The binder covers a largely hydrophobic patch on a universal stress protein from Anaerolineae, made up of a strand near the end of the chain, a neighboring helix and the surrounding loops. In the starting design, one strand of the 70-residue binder pairs with that target strand, backbone to backbone.

Target sequence: MIKKILVSLDGSQLAEKALPYAQLLAQKFEAELVLVRVLHLSSDFAGGIPGIGIVREQVIRERVEAKSYLDRVLLQLRSMRLSAHAIIMDVHPTAEAIVDLAAEEAVDLIVISTHGRSGLSRWIYGSVASKVLQYAPCPVFLVRASESAKRFAV

Starting binder: MTEIAYKALKAAGFDPDPDGTAKLSNGKEVYLEILEPPEVDEDDIVFLPLKLDGFEFEFVTKLPPESEEQ

Here is the predicted structure of the unmutated complex.
């Protein structure tokens, strides 16, 4: 029985396209949505500078922005009478964090967005999506940005 | 519907009907349309493009091993 659906929201416009799809699934299954944002730890982001202070400030800023965004999404979902809560994680490789959280929360489905490319007949998965697909403890529903699939890159 | 697609959907809690509907364990129904034949990779991961009530997904799951995986 499907009771919990995890939605990964990384703050991009691509990830936001998954929300209507996850809402459909949550409505049909009468399931709770678990909104997850994994913050990017920016040791690589420092661009070769040790970046200790810059990295900390960026993490704090990302957490504030993530909370503000997730709070807005939660209000919208609850106004539609959907059950939801949000989790922000800030220390892990993103795919492992998602897989571990899905197991820990007994998540029944994972919904994630990925790039799709028409003309190649195959979905193109990023490294995060590929690892989630390989290790997820439950089925995954991928949402394609199909009308943008032919465009140079998101 | 192929046997692989049916097995994968059943494992995920769908009960597909030949008429294009699928029942969920809570008694609700969705319209389910398979868009392309399923593919299975070397790790028994099934990839199944489909629509649920007009929303397009790619459904991805590991098939459970058969009980006498030989």
């Amino acid at each position: 029985m499907i009771k919990k659906i995890l939605v990964s929201l990384d703050g991009s416009q691509l990830a936001e396209k998954a929300l209507p799809y996850a809402q459909l699934l949550a409505q049909k299954f009468e399931a709770e949505l678990v909104l997850v944002r994994v913050l990017h730890l920016s040791s690589d982001f420092a661009g070769g500078i040790p970046g200790i202070g810059i990295v900390r400030e960026q993490v704090i800023r990302e957490r504030v922005e993530a909370k503000s965004y997730l709070d807005r999404v939660l209000l919208q979902l609850r106004s539609m009478r959907l059950s939801a809560h949000a989790i922000i994680m800030d220390v892990h490789p993103t795919a492992e964090a998602i897989v571990d959280l899905a197991a820990e929360e007994a998540v029944d489905l994972i919904v994630i967005s990925t790039h799709g490319r028409s003309g190649l007949s195959r979905w193109i998965y990023g490294s995060v999506a590929s690892k989630v697909l390989q290790y997820a403890p439950c089925p995954v529903f991928l949402v394609r940005a199909s009308e943008s699939a032919k465009r140079f890159a998101v | 519907m192929t046997e692989i697609a049916y097995k994968a959907l059943k494992a995920a809690g769908f009960d597909p009907d030949p008429d294009g509907t699928a029942k969920l364990s809570n008694g609700k129904e969705v319209y389910l349309e398979i868009l392309e034949p399923p593919e299975v990779d070397e790790d028994d991961i099934v990839f199944l493009p489909l629509k649920l009530d007009g929303f397009e997904f790619e459904f991805v799951t590991k098939l459970p091993p058969e009980s006498e995986e030989q």

Every structure and every shift in binding described here is computed from modelled interfaces, not measured. Each round changes the best binder so far, the incumbent, and is judged against it.

Round 1. What does F59Y do in the binder's pairing strand?

Result: It is expected to hurt. Tyrosine lies against the target's P139 and F141 as phenylalanine did, so its hydroxyl may be unwelcome on this nonpolar surface. The starting design remains the incumbent.

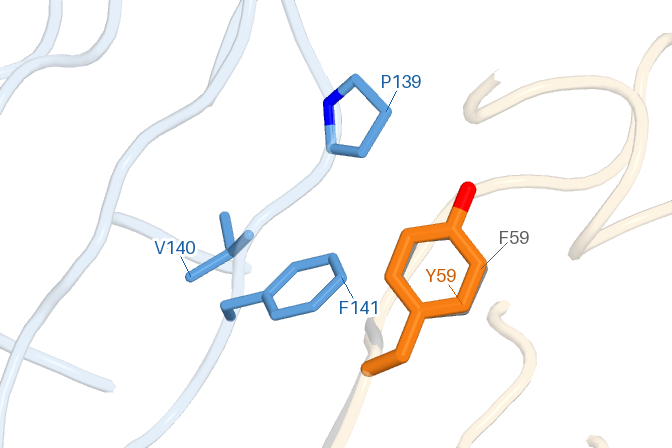
F59Y beside target P139, V140 and F141, with the old side chain gray, the new one orange and target residues blue. In every panel, a dashed line is a polar contact in that particular model; the discussion ignores those that don't recur across predictions.

Round 2. How does T21S/S25A/K28D/E58Y fare?

Result: The calculation strongly disfavors it. Binder position 28 trades a salt bridge with target E30 for a like charge nearby, and Y58 gives up contact with target W123 and Y125. Binder A25 settles against target M1, while position 21 stays off the interface. The blame cannot be assigned to one change.

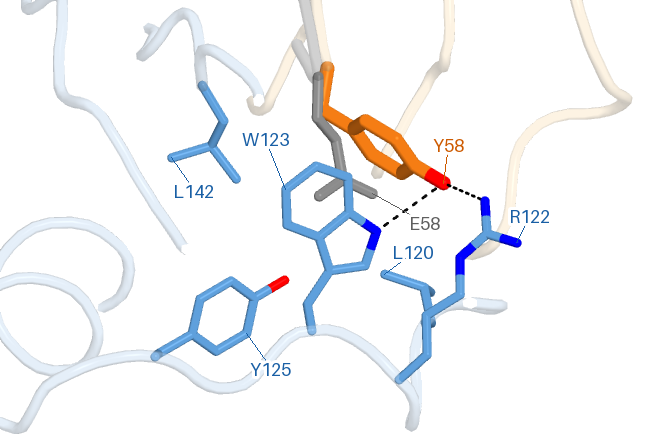
E58Y with target W123, Y125 and L142.

Round 3. What about A12E, in the binder's helix?

Result: It is predicted to be harmful. Glutamate keeps alanine's contact with target P139, but a proline ring offers nothing to offset a charge, which may be the cost.

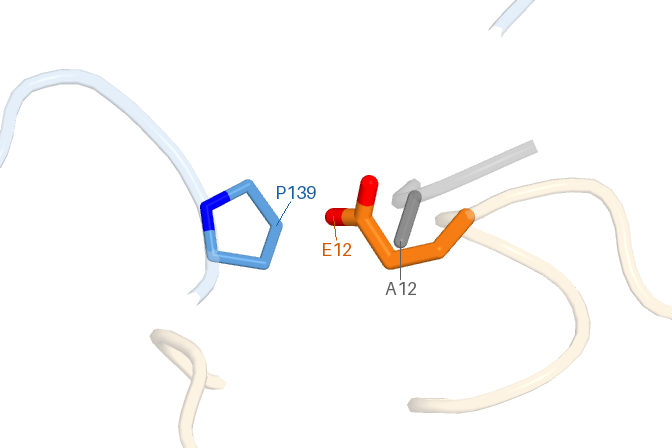
A12E next to target P139.

Round 4. How does F14Y play out in a binder loop?

Result: It is expected to hurt badly. The ring still meets target F29 and F141, so the contacts say little about so large a drop. Possibly the hydroxyl is crowded or shut away from water.

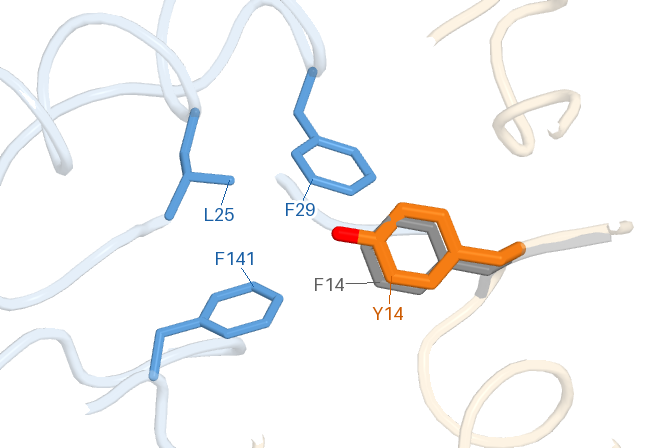
F14Y among target L25, F29 and F141.

Round 5. What follows from T61I, further along the pairing strand?

Result: The calculation disfavors it. Both side chains rest on target P139, and the binder's E58 loses its hydrogen bond to target Y125. The cause of the setback is unclear.

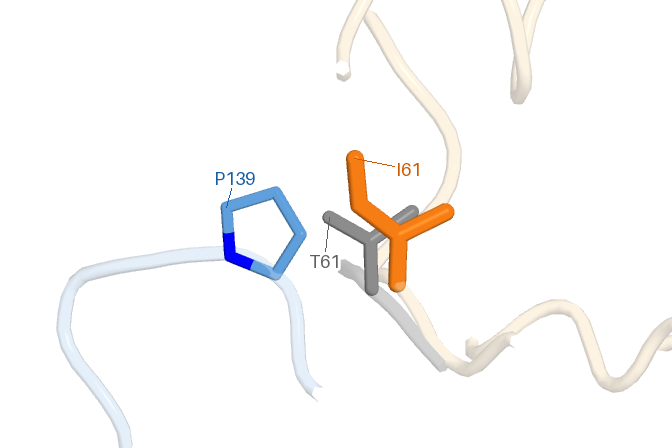
T61I beside target P139.

Round 6. What does F14R do?

Result: It is predicted to be very harmful. Arginine makes no lasting contact, abandoning target F29 and F141, and binder N26 loses its hydrogen bond to the backbone of target F29. Together with F14Y, this suggests a site that needs a wholly nonpolar side chain.

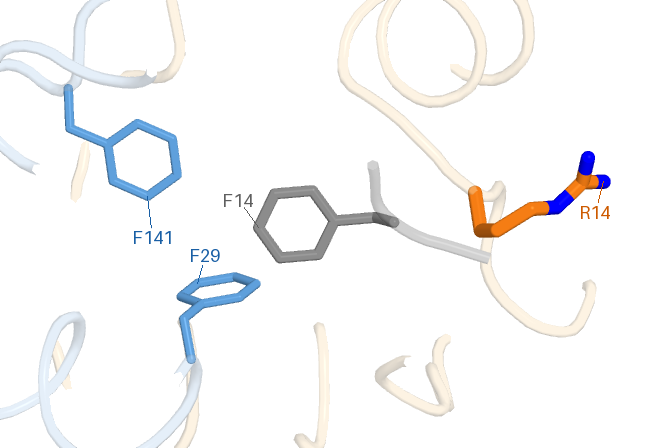
F14R with target F29 and F141.

Round 7. How does L24M/N26M/K28W/T61I compare?

Result: A large loss is predicted. Binder M24 keeps target F29 but exchanges target K28 for I2. M26 cannot make asparagine's side-chain hydrogen bonds to the target backbone, and W28 only grazes the surface, without the salt bridge. T61I is already disfavored alone, and the other changes' shares are unknown.

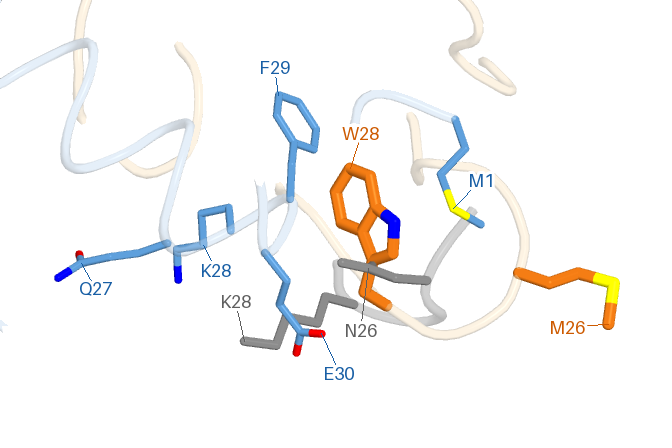
K28W and N26M near target K28, F29 and E30.

Round 8. What happens with K28G, which removes a side chain from a binder strand?

Result: It is predicted to be harmless, though no improvement, so it is not kept. Packing against target K28 and the salt bridge to target E30 both vanish, while binder N26 gains contact with target F29. The salt bridge appears dispensable, perhaps because water competes for exposed charges.

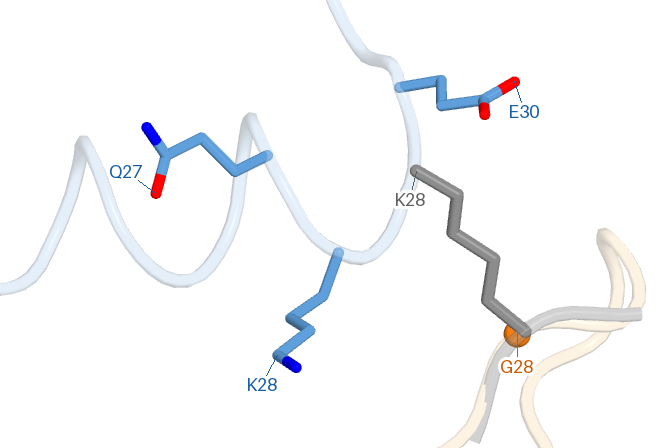
K28G near target Q27, K28 and E30.

Round 9. What does E58Y do alone in the pairing strand?

Result: It is expected to hurt. The backbone pairing and packing with target L142 survive, but tyrosine touches target R144 instead of W123 and loses the hydrogen bond to Y125. The ring may fit poorly beside the target's tryptophan.

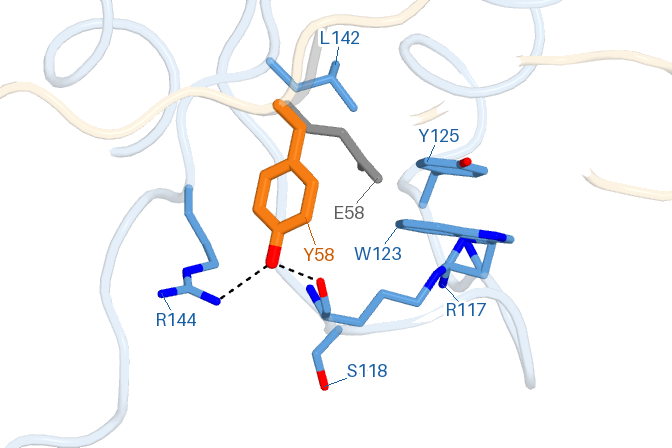
E58Y with target W123, Y125, L142 and R144.

Round 10. And K28W/D43L/E58Y/T61I?

Result: This set is heavily disfavored by the calculation. E58Y and T61I are each predicted to hurt alone, and Y58 again leaves target W123. Binder W28 merely brushes target K28 and E30, and loop position 43 loses its faint contact with target Q134.

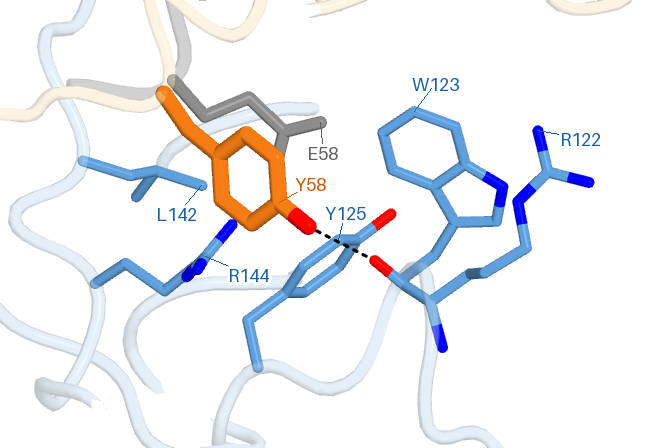
E58Y near target W123, Y125 and R144.

Round 11. What comes of S25W, in a binder loop?

Result: It is predicted to be harmful. Serine hardly reaches target M1 and I2, whereas tryptophan lies against M1 and F29. The added contact does not explain the loss, though such bulk might strain the loop.

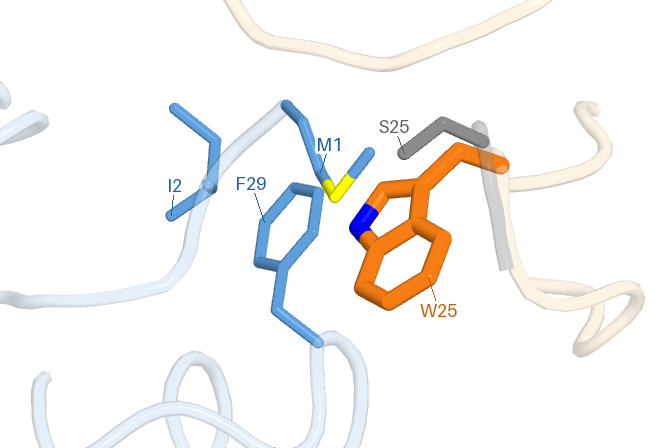
S25W beside target M1, I2 and F29.

Round 12. How does K28Q/V30A/L50V/V60L fare?

Result: The calculation disfavors it. Binder Q28 hydrogen-bonds to target E30, A30 still touches target K28, and V50 withdraws from target F141. Binder L60 reaches target Y125, while E58 loses its hold on target Y125 and L142. Crowding is possible, but no change is tested separately.

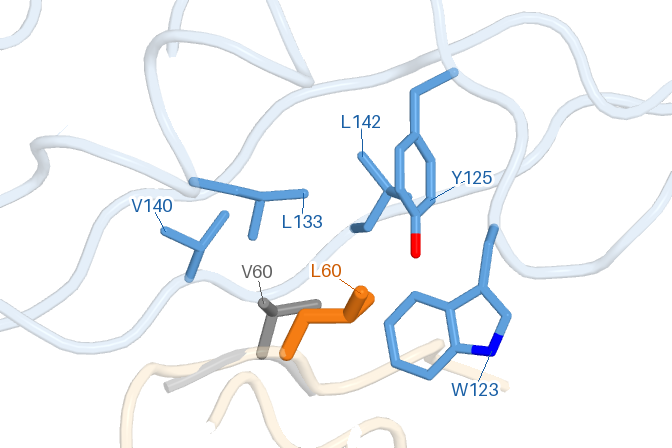
V60L among target Y125, L133, V140 and L142.

Round 13. What is the effect of L24K, in a binder strand?

Result: It is expected to hurt severely. Leucine sits against target K28 and F29, but lysine holds neither, and binder N26 loses its hydrogen bond to the backbone of target K28. Lost hydrophobic packing and a positive charge near the target's lysine are both plausible causes.

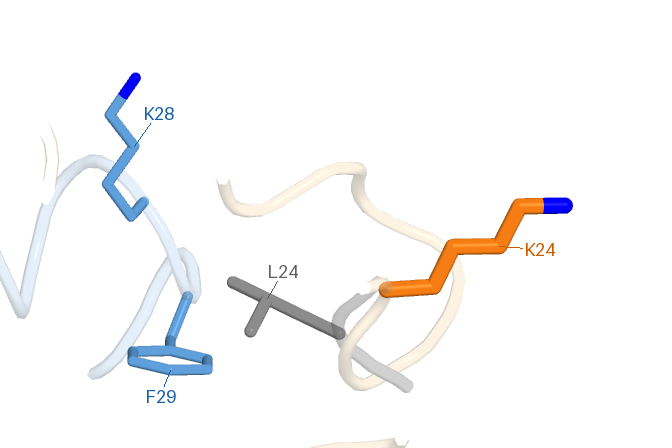
L24K with target K28 and F29.

Round 14. What does E58L do in the pairing strand?

Result: It is expected to help, and this design becomes the incumbent. Leucine gives up the hydrogen bond to target Y125 but keeps the backbone pairing and packs against target W123 and L142. Binder E56 also gains a salt bridge with target R144. A likely reading is that leucine suits these hydrophobic neighbors better than glutamate while, unlike tyrosine, staying against W123.

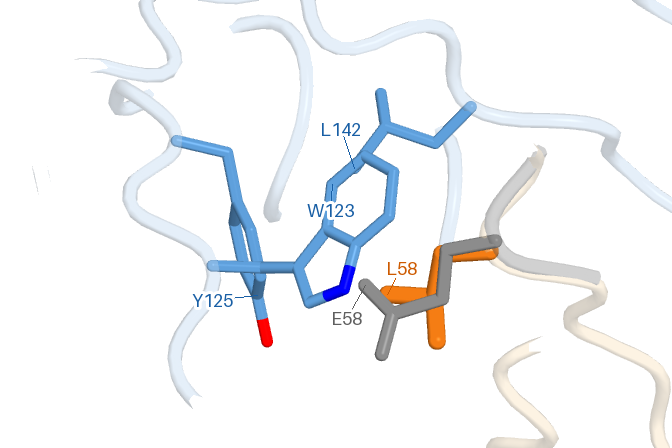
E58L with target W123, Y125 and L142.

Round 15. How does A11R, in the binder's helix, affect this incumbent?

Result: The calculation favors it, so it is carried forward with E58L. Alanine has no regular contact, and arginine just reaches target P139. Binder A12 gains packing on target F141 as binder L52 loosens there. These small shifts do not clearly account for the gain.

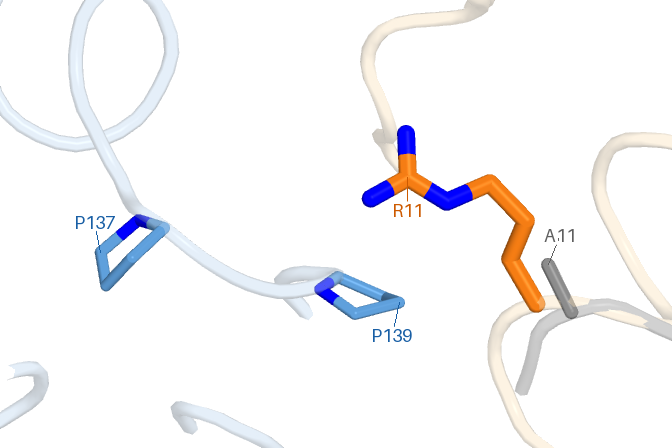
A11R near target P137 and P139.

Round 16. What about K28N/L52I/F59L/K62R?

Result: The set is predicted to be helpful, and all of it joins the incumbent. Binder N28 replaces the salt bridge with a hydrogen bond to the backbone of target K28, and binder N26 now bonds to target E30. Binder I52 firms up contact with target F141, while L59 keeps F141 but releases P139. Binder R62 hydrogen-bonds to the backbone of target Q134, where lysine had no stable partner. The credit belongs to the group.

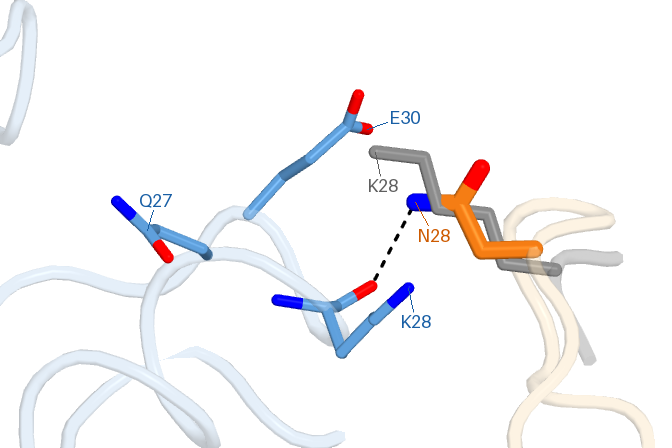
K28N near target Q27, K28 and E30.

Round 17. What does E36H do in a binder loop?

Result: It is predicted to make no real difference, and the incumbent stands. Glutamate only skims target S121 and histidine makes no lasting contact, as suits a peripheral position.

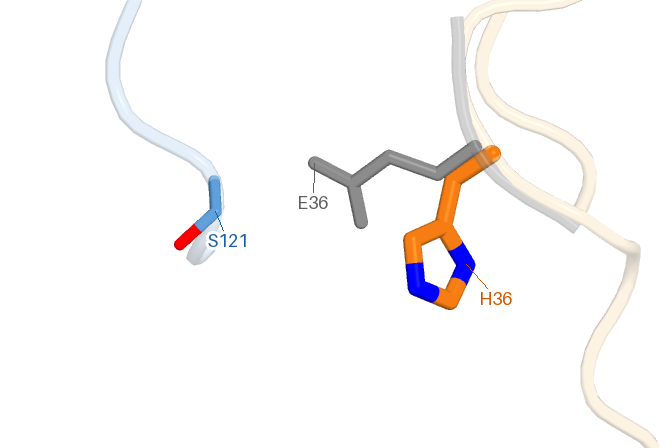
E36H near target S121.

The best design overall comes from round 16 and carries A11R/K28N/L52I/E58L/F59L/K62R. It is predicted to bind far better than the start, and its interface is modelled with confidence.

Final binder: MTEIAYKALKRAGFDPDPDGTAKLSNGNEVYLEILEPPEVDEDDIVFLPLKIDGFEFLLVTRLPPESEEQ

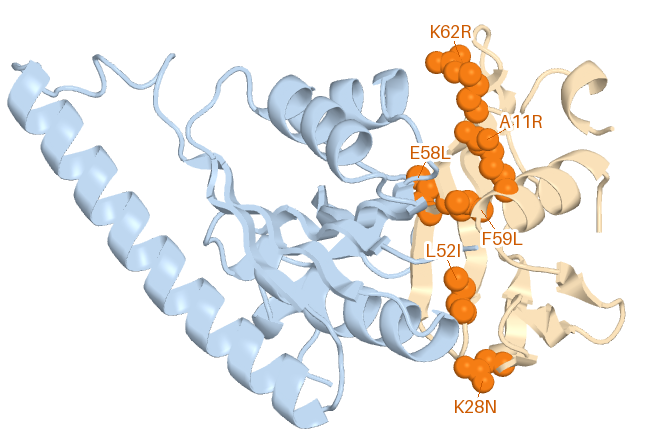
The final complex, with the target pale blue, the binder pale orange and side chains that differ from the start as orange spheres.

The predictions favor a binder whose strand pairs with target V140 and L142 and is flanked by hydrophobic side chains. Binder F14 against target F29 and F141, and binder L24 against target K28 and F29, are especially sensitive. Position 58 does best with leucine against target W123 and L142. Binder F55 and F57 cover the target helix around Y21 and L24, and binder I52 and L59 meet target F141, though none of these is shown individually to be the best choice.

Polar groups belong around the rim: in the best model, binder N26, N28 and R62 bond to the target backbone, and binder D53 and E56 pair with target K28 and R144. Near target P139, the predictions prefer arginine at binder position 11, alanine at 12 and threonine at 61. They argue against charges at binder positions 12, 14 and 24, tyrosine at 14, 58 and 59, tryptophan at 25 and isoleucine at 61.